User: The target is an OsmC-like protein from Bacillota.

Target sequence: MNNIIKNKIVKTSISLEEYIPFKVLIDRKNEPVKYLSYSKDKTSLLEIAVGITSCFISRITLLLSKEYDINNDRLNIDGYEIGDLIINDELKSSCSYFKTHLYEDGIKIVILEEKVFKYIKMDRLYVGLSELNNIVEICLCQLTPDEVKHIKNELDHQ

Starting minibinder: GNKFIEYIFNDKESSDGKKLRKLFFMFMYELEKKDKKTDKKKIKKIIKKIKKILEKYSPREFYNKRKSSFEKKGFIDYLEKKLQ

Predicted starting complex, target first:
């Protein structure tokens, strides 16, 4: 079961790279990582790097999402806790699919079709958790127009 | 198999490894989709992108990683043969 650290300020940055819709880098001490990977049918690929010692999320990379929805709204998350997240789940590749939703100023990746009971805010990154603290969704909010343009361009060239 | 491809494909840390895994997924999707005719033009573009990434690597730069021009050519030939 994943654990929440309340009231911790976590810094993130977004890397804009050719071929990669988005990569979120979380400011962490260098350490070896393990990966949670989500993919299905060669149409989607999401990778989450987790520190082996700290169990903190280190990087989140959306590599491929052949299908995605466009929403002509802003991505607003009104209820959240500022903090951090300790990952206790088994880390292995799976054939789990996810859904990608692009907004005017954000992007949402839905991993589980469950109710979000809380969001943990790490800078512009929001992790939505189920009642049992399973990761339900990953949101990037307050993206600049250039960041949204990059993400859309890379998604459209898949 | 091709040890260069195994190294690159399994290198989850490098951006080039990530890009090559993505491009290979796209390549296989285009070859395996059952409901539509194979889009050879798109597949050739994917192969060109793979070649562009692989051009960064010389045999000397990847000596310890068993990279060579023959292994790169062999992988490219494999992709093009699958297209035919």
């Amino acid at each position: 079961m994943n654990n929440i650290i309340k009231n911790k300020i976590v810094k993130t940055s977004i890397s804009l790279e050719e071929y990669i819709p988005f990569k979120v880098l979380i400011d962490r001490k260098n350490e070896p990582v393990k990966y949670l990977s989500y993919s299905k049918d060669k149409t989607s690929l999401l990778e989450i790097a987790v520190g082996i010692t700290s169990c903190f999320i280190s990087r989140i990379t959306l590599l491929l999402s052949k299908e995605y929805d466009i929403n002509n709204d802003r991505l607003n998350i009104d209820g959240y806790e500022i903090g951090d997240l300790i990952i206790n789940d088994e880390l292995k590749s799976s054939c789990s699919y996810f859904k990608t939703h692009l907004y005017e100023d954000g992007i949402k990746i839905v991993i589980l079709e469950e109710k979000v009971f809380k969001y943990i805010k790490m800078d512009r990154l929001y992790v939505g958790l189920s009642e049992l603290n399973n990761i339900v969704e990953i949101c990037l909010c307050q993206l600049t127009p250039d960041e949204v343009k990059h993400i859309k361009n890379e998604l459209d060239h898949q | 198999g091709n040890k260069f491809i195994e190294y690159i494909f399994n290198d989850k840390e490098s951006s080039d490894g990530k890009k090559l895994r993505k491009l290979f997924f796209m390549f296989m999707y285009e070859l395996e989709k059952k409901d539509k005719k194979t889009d050879k033009k798109k597949i050739k573009k994917i192969i060109k992108k793979i070649k562009k990434i692989l051009e960064k690597y010389s045999p000397r730069e990847f000596y310890n990683k068993r990279k060579s021009s023959f292994e790169k050519k062999g992988f490219i030939d494999y992709l093009e043969k699958k297209l035919q």

Advisor: All structures and binding changes discussed here are computed predictions, not lab measurements.

User: Would M26I count as an affinity-maturing mutation?

Advisor: No, predicted affinity stays flat. Met26, on the binder's second helix, rests against target Leu64 and Gln158, and the similarly sized isoleucine does the same. The starting design remains the current lead.

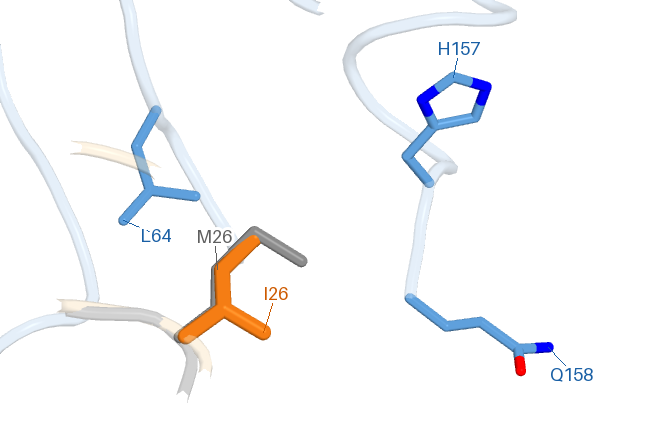
M26I beside target Leu64 and Gln158, with the old side chain gray, the new one orange and target residues blue. Dashes in these pictures mark polar contacts in a single prediction; the description keeps to bonds found in a majority of the models.

User: Is K18Q affinity-enhancing, affinity-reducing or neutral?

Advisor: Affinity-enhancing, by prediction. Lys18, also on helix 2, forms a salt bridge with target Glu47 and touches Leu63. Glutamine keeps the Leu63 contact and hydrogen-bonds to target Lys23, Glu47 and Thr61. Its amide both donates and accepts hydrogen bonds, which probably suits this patch of mixed charge. Binder Glu13 loses its bond to target Tyr35, while Lys19 gains a salt bridge to target Glu17. This mutant becomes the current lead.

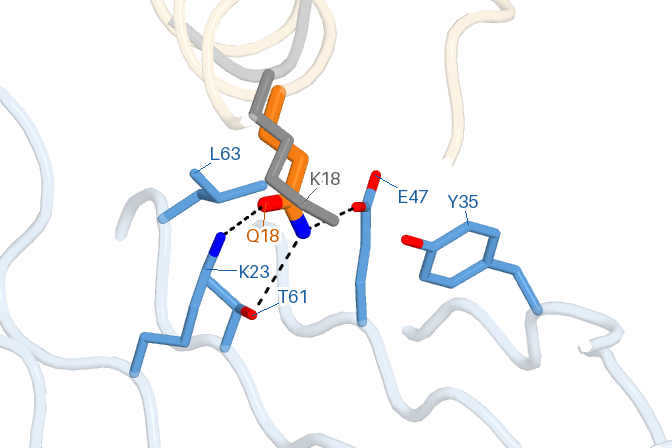
K18Q with target Lys23, Glu47, Thr61 and Leu63.

User: Is F25W likely to harm binding?

Advisor: Yes, it is predicted to be very harmful. Phe25 on helix 2 nestles against target Lys42, Leu45 and Leu64. With tryptophan, no reliable bound arrangement emerges, perhaps because the larger ring does not fit.

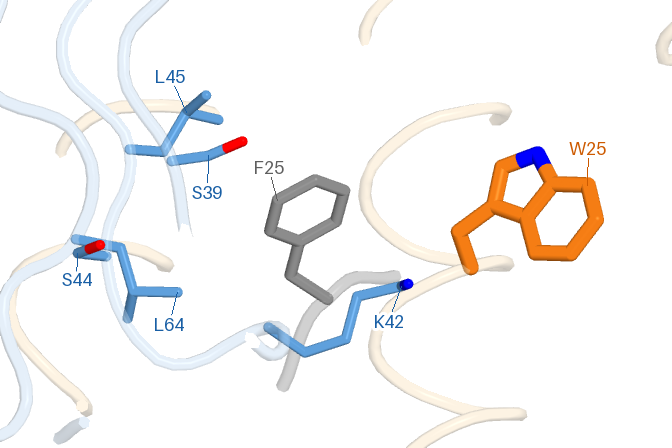
F25W overlaid on the earlier pose, near target Lys42, Leu45 and Leu64.

User: Does M26F improve complementarity?

Advisor: No, predicted binding worsens sharply, and the binder has no dependable placement. Since methionine and isoleucine both fit against target Leu64 and Gln158, a rigid aromatic ring may be too bulky there.

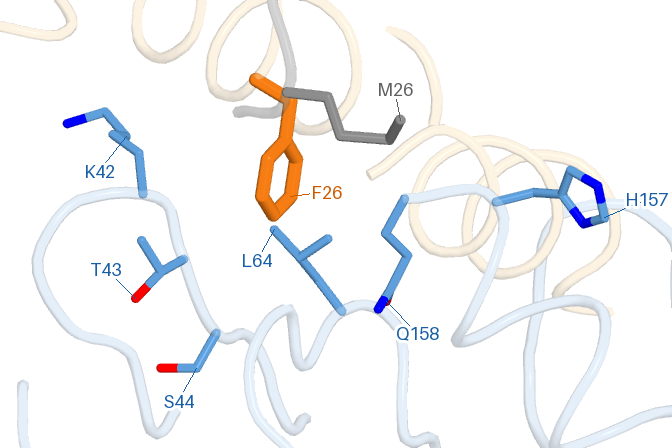
M26F overlaid on the earlier pose, near target Leu64 and Gln158.

User: Is a mutant with K12D, L23E, F25I and K42R predicted to bind more strongly?

Advisor: No, it appears far weaker, with no trustworthy complex. In the current lead, loop residue Lys12 bonds through backbone to target Tyr35 and Arg59, and Leu23 and Phe25 provide nonpolar packing. The binder's Lys42, on helix 3, bonds to the backbone of target Gln158. Putting a charge where Leu23 meets target Tyr19 could be costly, but no mutation is isolated.

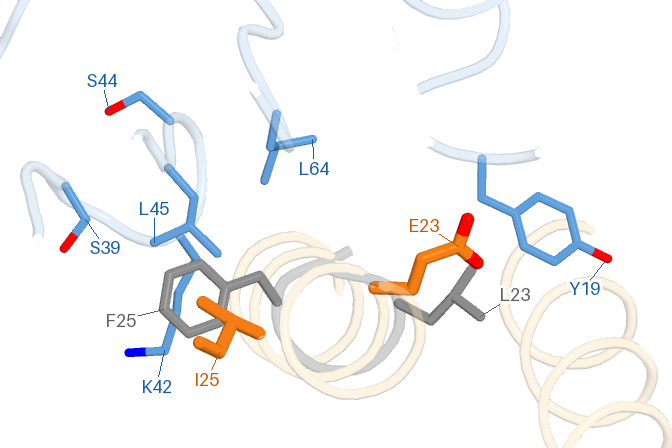
F25I and L23E overlaid on the earlier pose, near target Tyr19, Leu45 and Leu64.

User: Should I worry about I5E, K12A, L20A and L23F together?

Advisor: No, they seem to leave predicted binding alone. Binder positions 5 and 20 have no lasting target contact before or after. Ala12 loses the bond to target Tyr35 but touches it and Val33, and keeps the backbone bond to Arg59. Phe23 meets target Tyr19 as leucine does. The current lead stays.

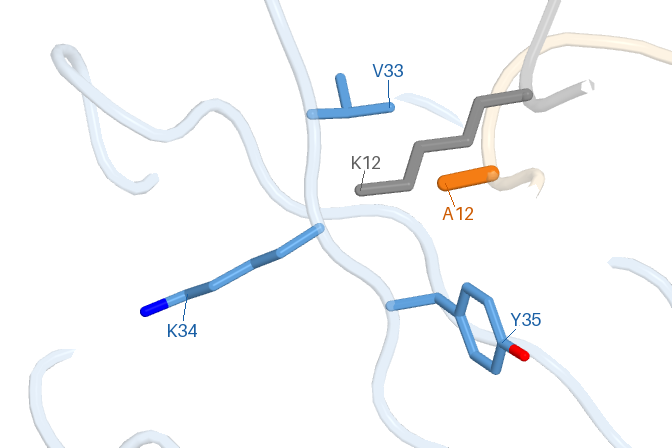
K12A beside target Val33 and Tyr35.

User: Would K12E, K19Q, K22D and K42R mature affinity?

Advisor: No, they erode predicted affinity, and the binder shifts. Lys22 on helix 2 normally bonds to the backbones of target Tyr19 and Leu63. Asp22 instead pairs with target Lys23 but sits near Glu17 and Glu47, which probably repel it. Gln19 gives up the salt bridge to target Glu17 and the packing on Tyr19 and Ile20. Glu12 loses its backbone bonds, and Arg42's new salt bridge to target Glu154 does not rescue the mutant.

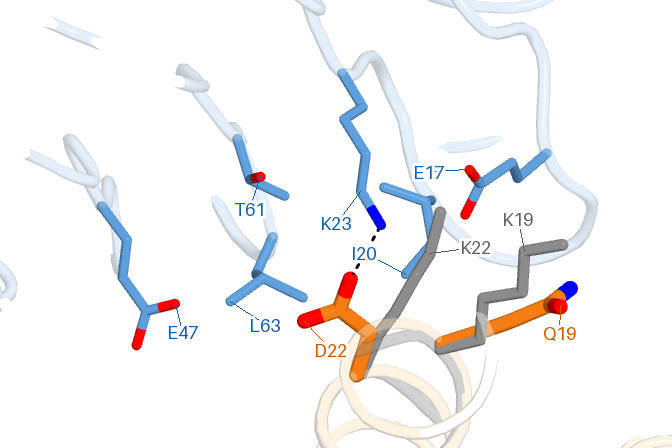
K22D and K19Q, with the old binder overlaid on the new pose, near target Glu17, Lys23 and Glu47.

User: How would you categorise E13D?

Advisor: Affinity-neutral, as modelled. In the current lead this loop position has no persistent target contact, and the shorter aspartate adds none. It is not kept.

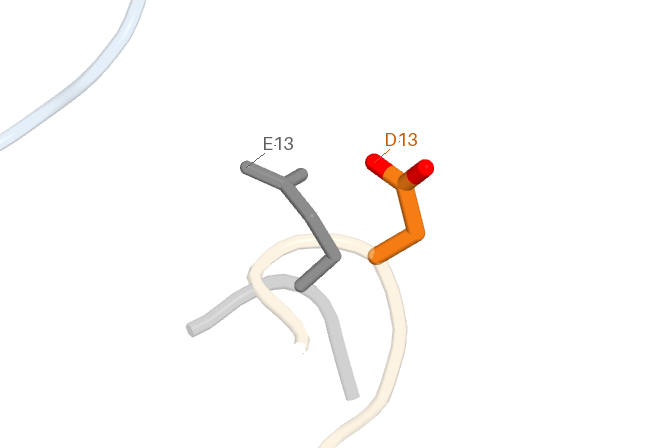
E13D, with no target residue close enough to be drawn.

User: Is combining E13D with F25M, R66F and E71D likely to be harmful?

Advisor: No, it is predicted to be beneficial. Met25 keeps phenylalanine's contacts with target Lys42, Leu45 and Leu64, and its flexibility may ease the fit. Asp13 now hydrogen-bonds to target Tyr35, while binder positions 66 and 71 stay off the interface. Binder Asn2 gains a bond to target Ser39, and Tyr29 and Glu32 engage target Lys42, although Gln18 loses its bond to target Glu47. E13D alone is neutral, and the credit cannot be assigned further. All four carry forward into the current lead.

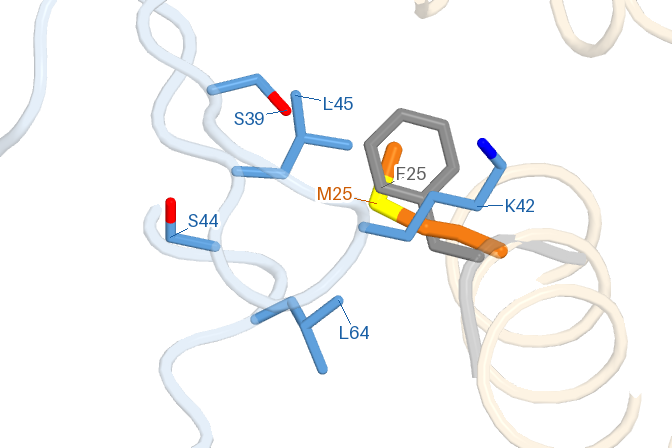
F25M with target Lys42, Leu45 and Leu64.

User: Do N2K, R21F, Y29M and K49R improve complementarity?

Advisor: No, predicted binding is much worse, without a credible docked structure. The mutations replace Asn2, which bonds to target Ser39, Arg21, which pairs with target Glu47, and Tyr29, which lies against target Lys42, Thr43 and Lys66. They also alter Lys49 beside target Tyr19. Any of these could matter.

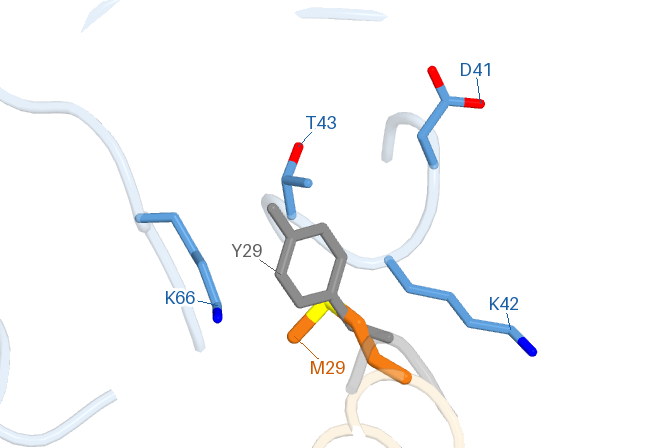
Y29M near target Lys42, Thr43 and Lys66.

User: Is the K12W, R21N, K22L and K49M mutant predicted to bind more strongly?

Advisor: No, it appears far weaker, and its position on the target is uncertain. Asparagine cannot reproduce Arg21's salt bridge to target Glu47, and leucine lacks the amine Lys22 offers to the target backbone. Those losses are plausible causes, though the changes beside target Tyr35 and Tyr19 may contribute.

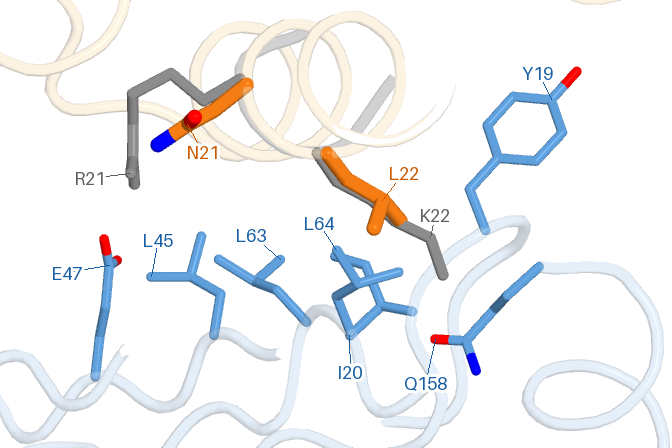
K22L and R21N overlaid on the earlier pose, near target Tyr19, Glu47 and Leu63.

User: Should I worry about D13W, K22S, L23A and Y29S?

Advisor: Yes, binding is predicted to worsen greatly. Trp13 only grazes target Tyr35, losing the hydrogen bond. Ser22 still bonds to the backbone of target Leu63, but neither it nor Ala23 reaches Tyr19. Ser29 bonds to target Lys66 but loses Thr43. The smaller side chains probably leave helix 2 underpacked, despite some regained polar contacts nearby.

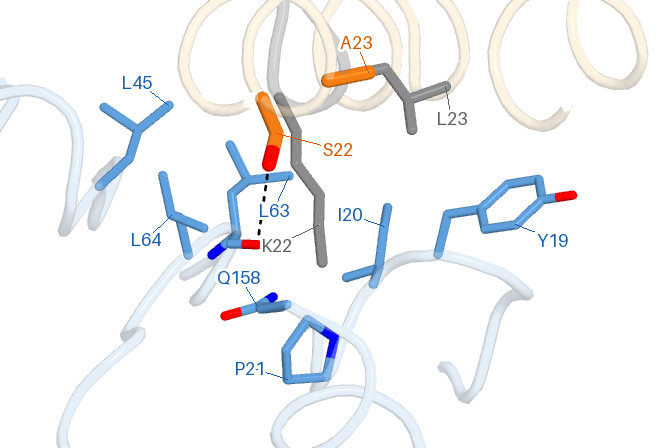
K22S and L23A near target Tyr19 and Leu63.

User: Would E32D, K42Q, K49F and I53L be affinity-maturing?

Advisor: No, predicted affinity falls steeply, and no convincing complex forms. Shortening Glu32 may break its salt bridge to target Lys42, while Lys49 and Ile53 on helix 3 both lean on target Tyr19. Replacing the binder's own Lys42 removes a like charge near target Lys66 but risks its bond to Gln158. The individual effects are unresolved.

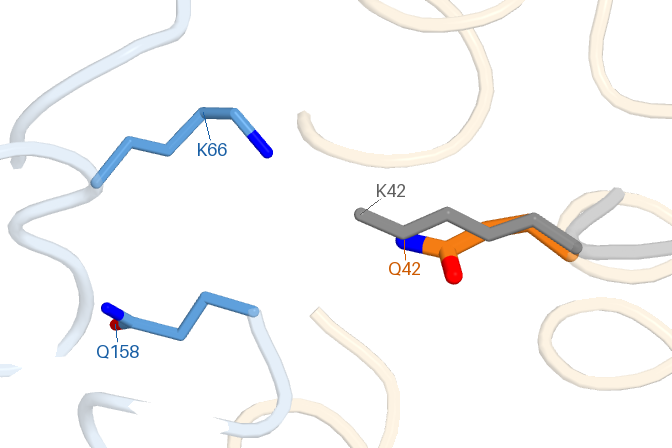
K42Q overlaid on the earlier pose, near target Lys66 and Gln158.

User: Which category does Y63D fall into?

Advisor: Affinity-neutral, by prediction. Neither tyrosine nor aspartate at this helix 4 position holds a contact with the target, so the current lead stands.

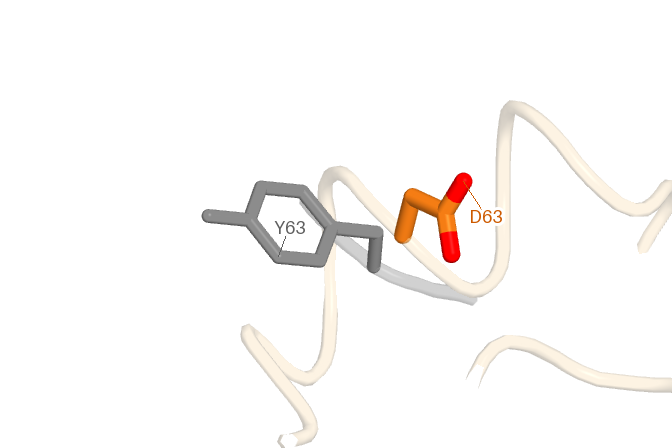
Y63D, with no target residue close enough to be drawn.

User: Are K12Y, S15H, R21Y and K22L likely to be harmful?

Advisor: Yes, the prediction is much poorer, with no reliable binding mode. The positive charges at 21 and 22 are again gone, histidine may crowd the spot where Ser15 bonds to target Glu17 and Lys23, and tyrosine replaces Lys12 beside target Tyr35. No single cause can be separated out.

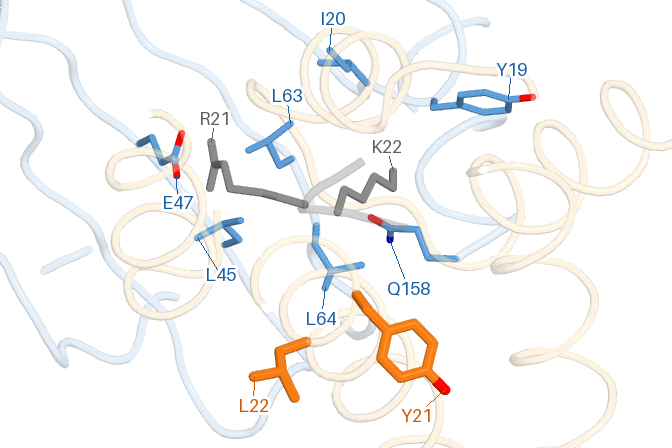
K22L and R21Y overlaid on the earlier pose, near target Tyr19, Glu47 and Leu63.

User: Which design is best overall?

Advisor: The one carrying E13D, K18Q, F25M, R66F and E71D, whose predicted binding is far better than the starting design's.

Final sequence: GNKFIEYIFNDKDSSDGQKLRKLFMMFMYELEKKDKKTDKKKIKKIIKKIKKILEKYSPREFYNKFKSSFDKKGFIDYLEKKLQ

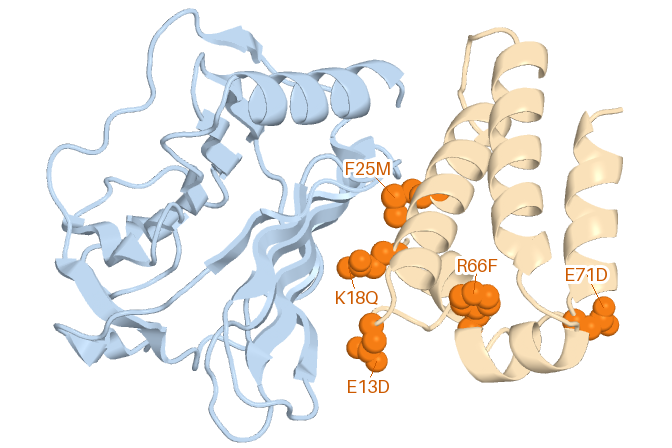
The final complex, with the target pale blue, the binder pale orange and the changed side chains as orange spheres.

User: What does this target want from a binder?

Advisor: The predictions favor an interface carried by helix 2. Its clearest preference is glutamine at 18, hydrogen-bonding to target Lys23 and Thr61. Around target Leu45 and Leu64, they favor methionine at 25, with phenylalanine also workable, and methionine or isoleucine at 26. Tryptophan at 25 and phenylalanine at 26 are best avoided.

The remaining evidence comes from combined mutations and is less certain. It favors keeping Arg21 for target Glu47, Lys22 for the backbones of target Tyr19 and Leu63, and Tyr29 and Glu32 around target Lys42. Target Tyr19 appears to want cover from a sizeable nonpolar residue at 23, helped by binder Lys19, Lys49 and Ile53. Every mutant that replaces Arg21, Lys22 or Tyr29 is predicted to bind worse, whereas binder positions 5, 12, 20 and 63 tolerate at least some change.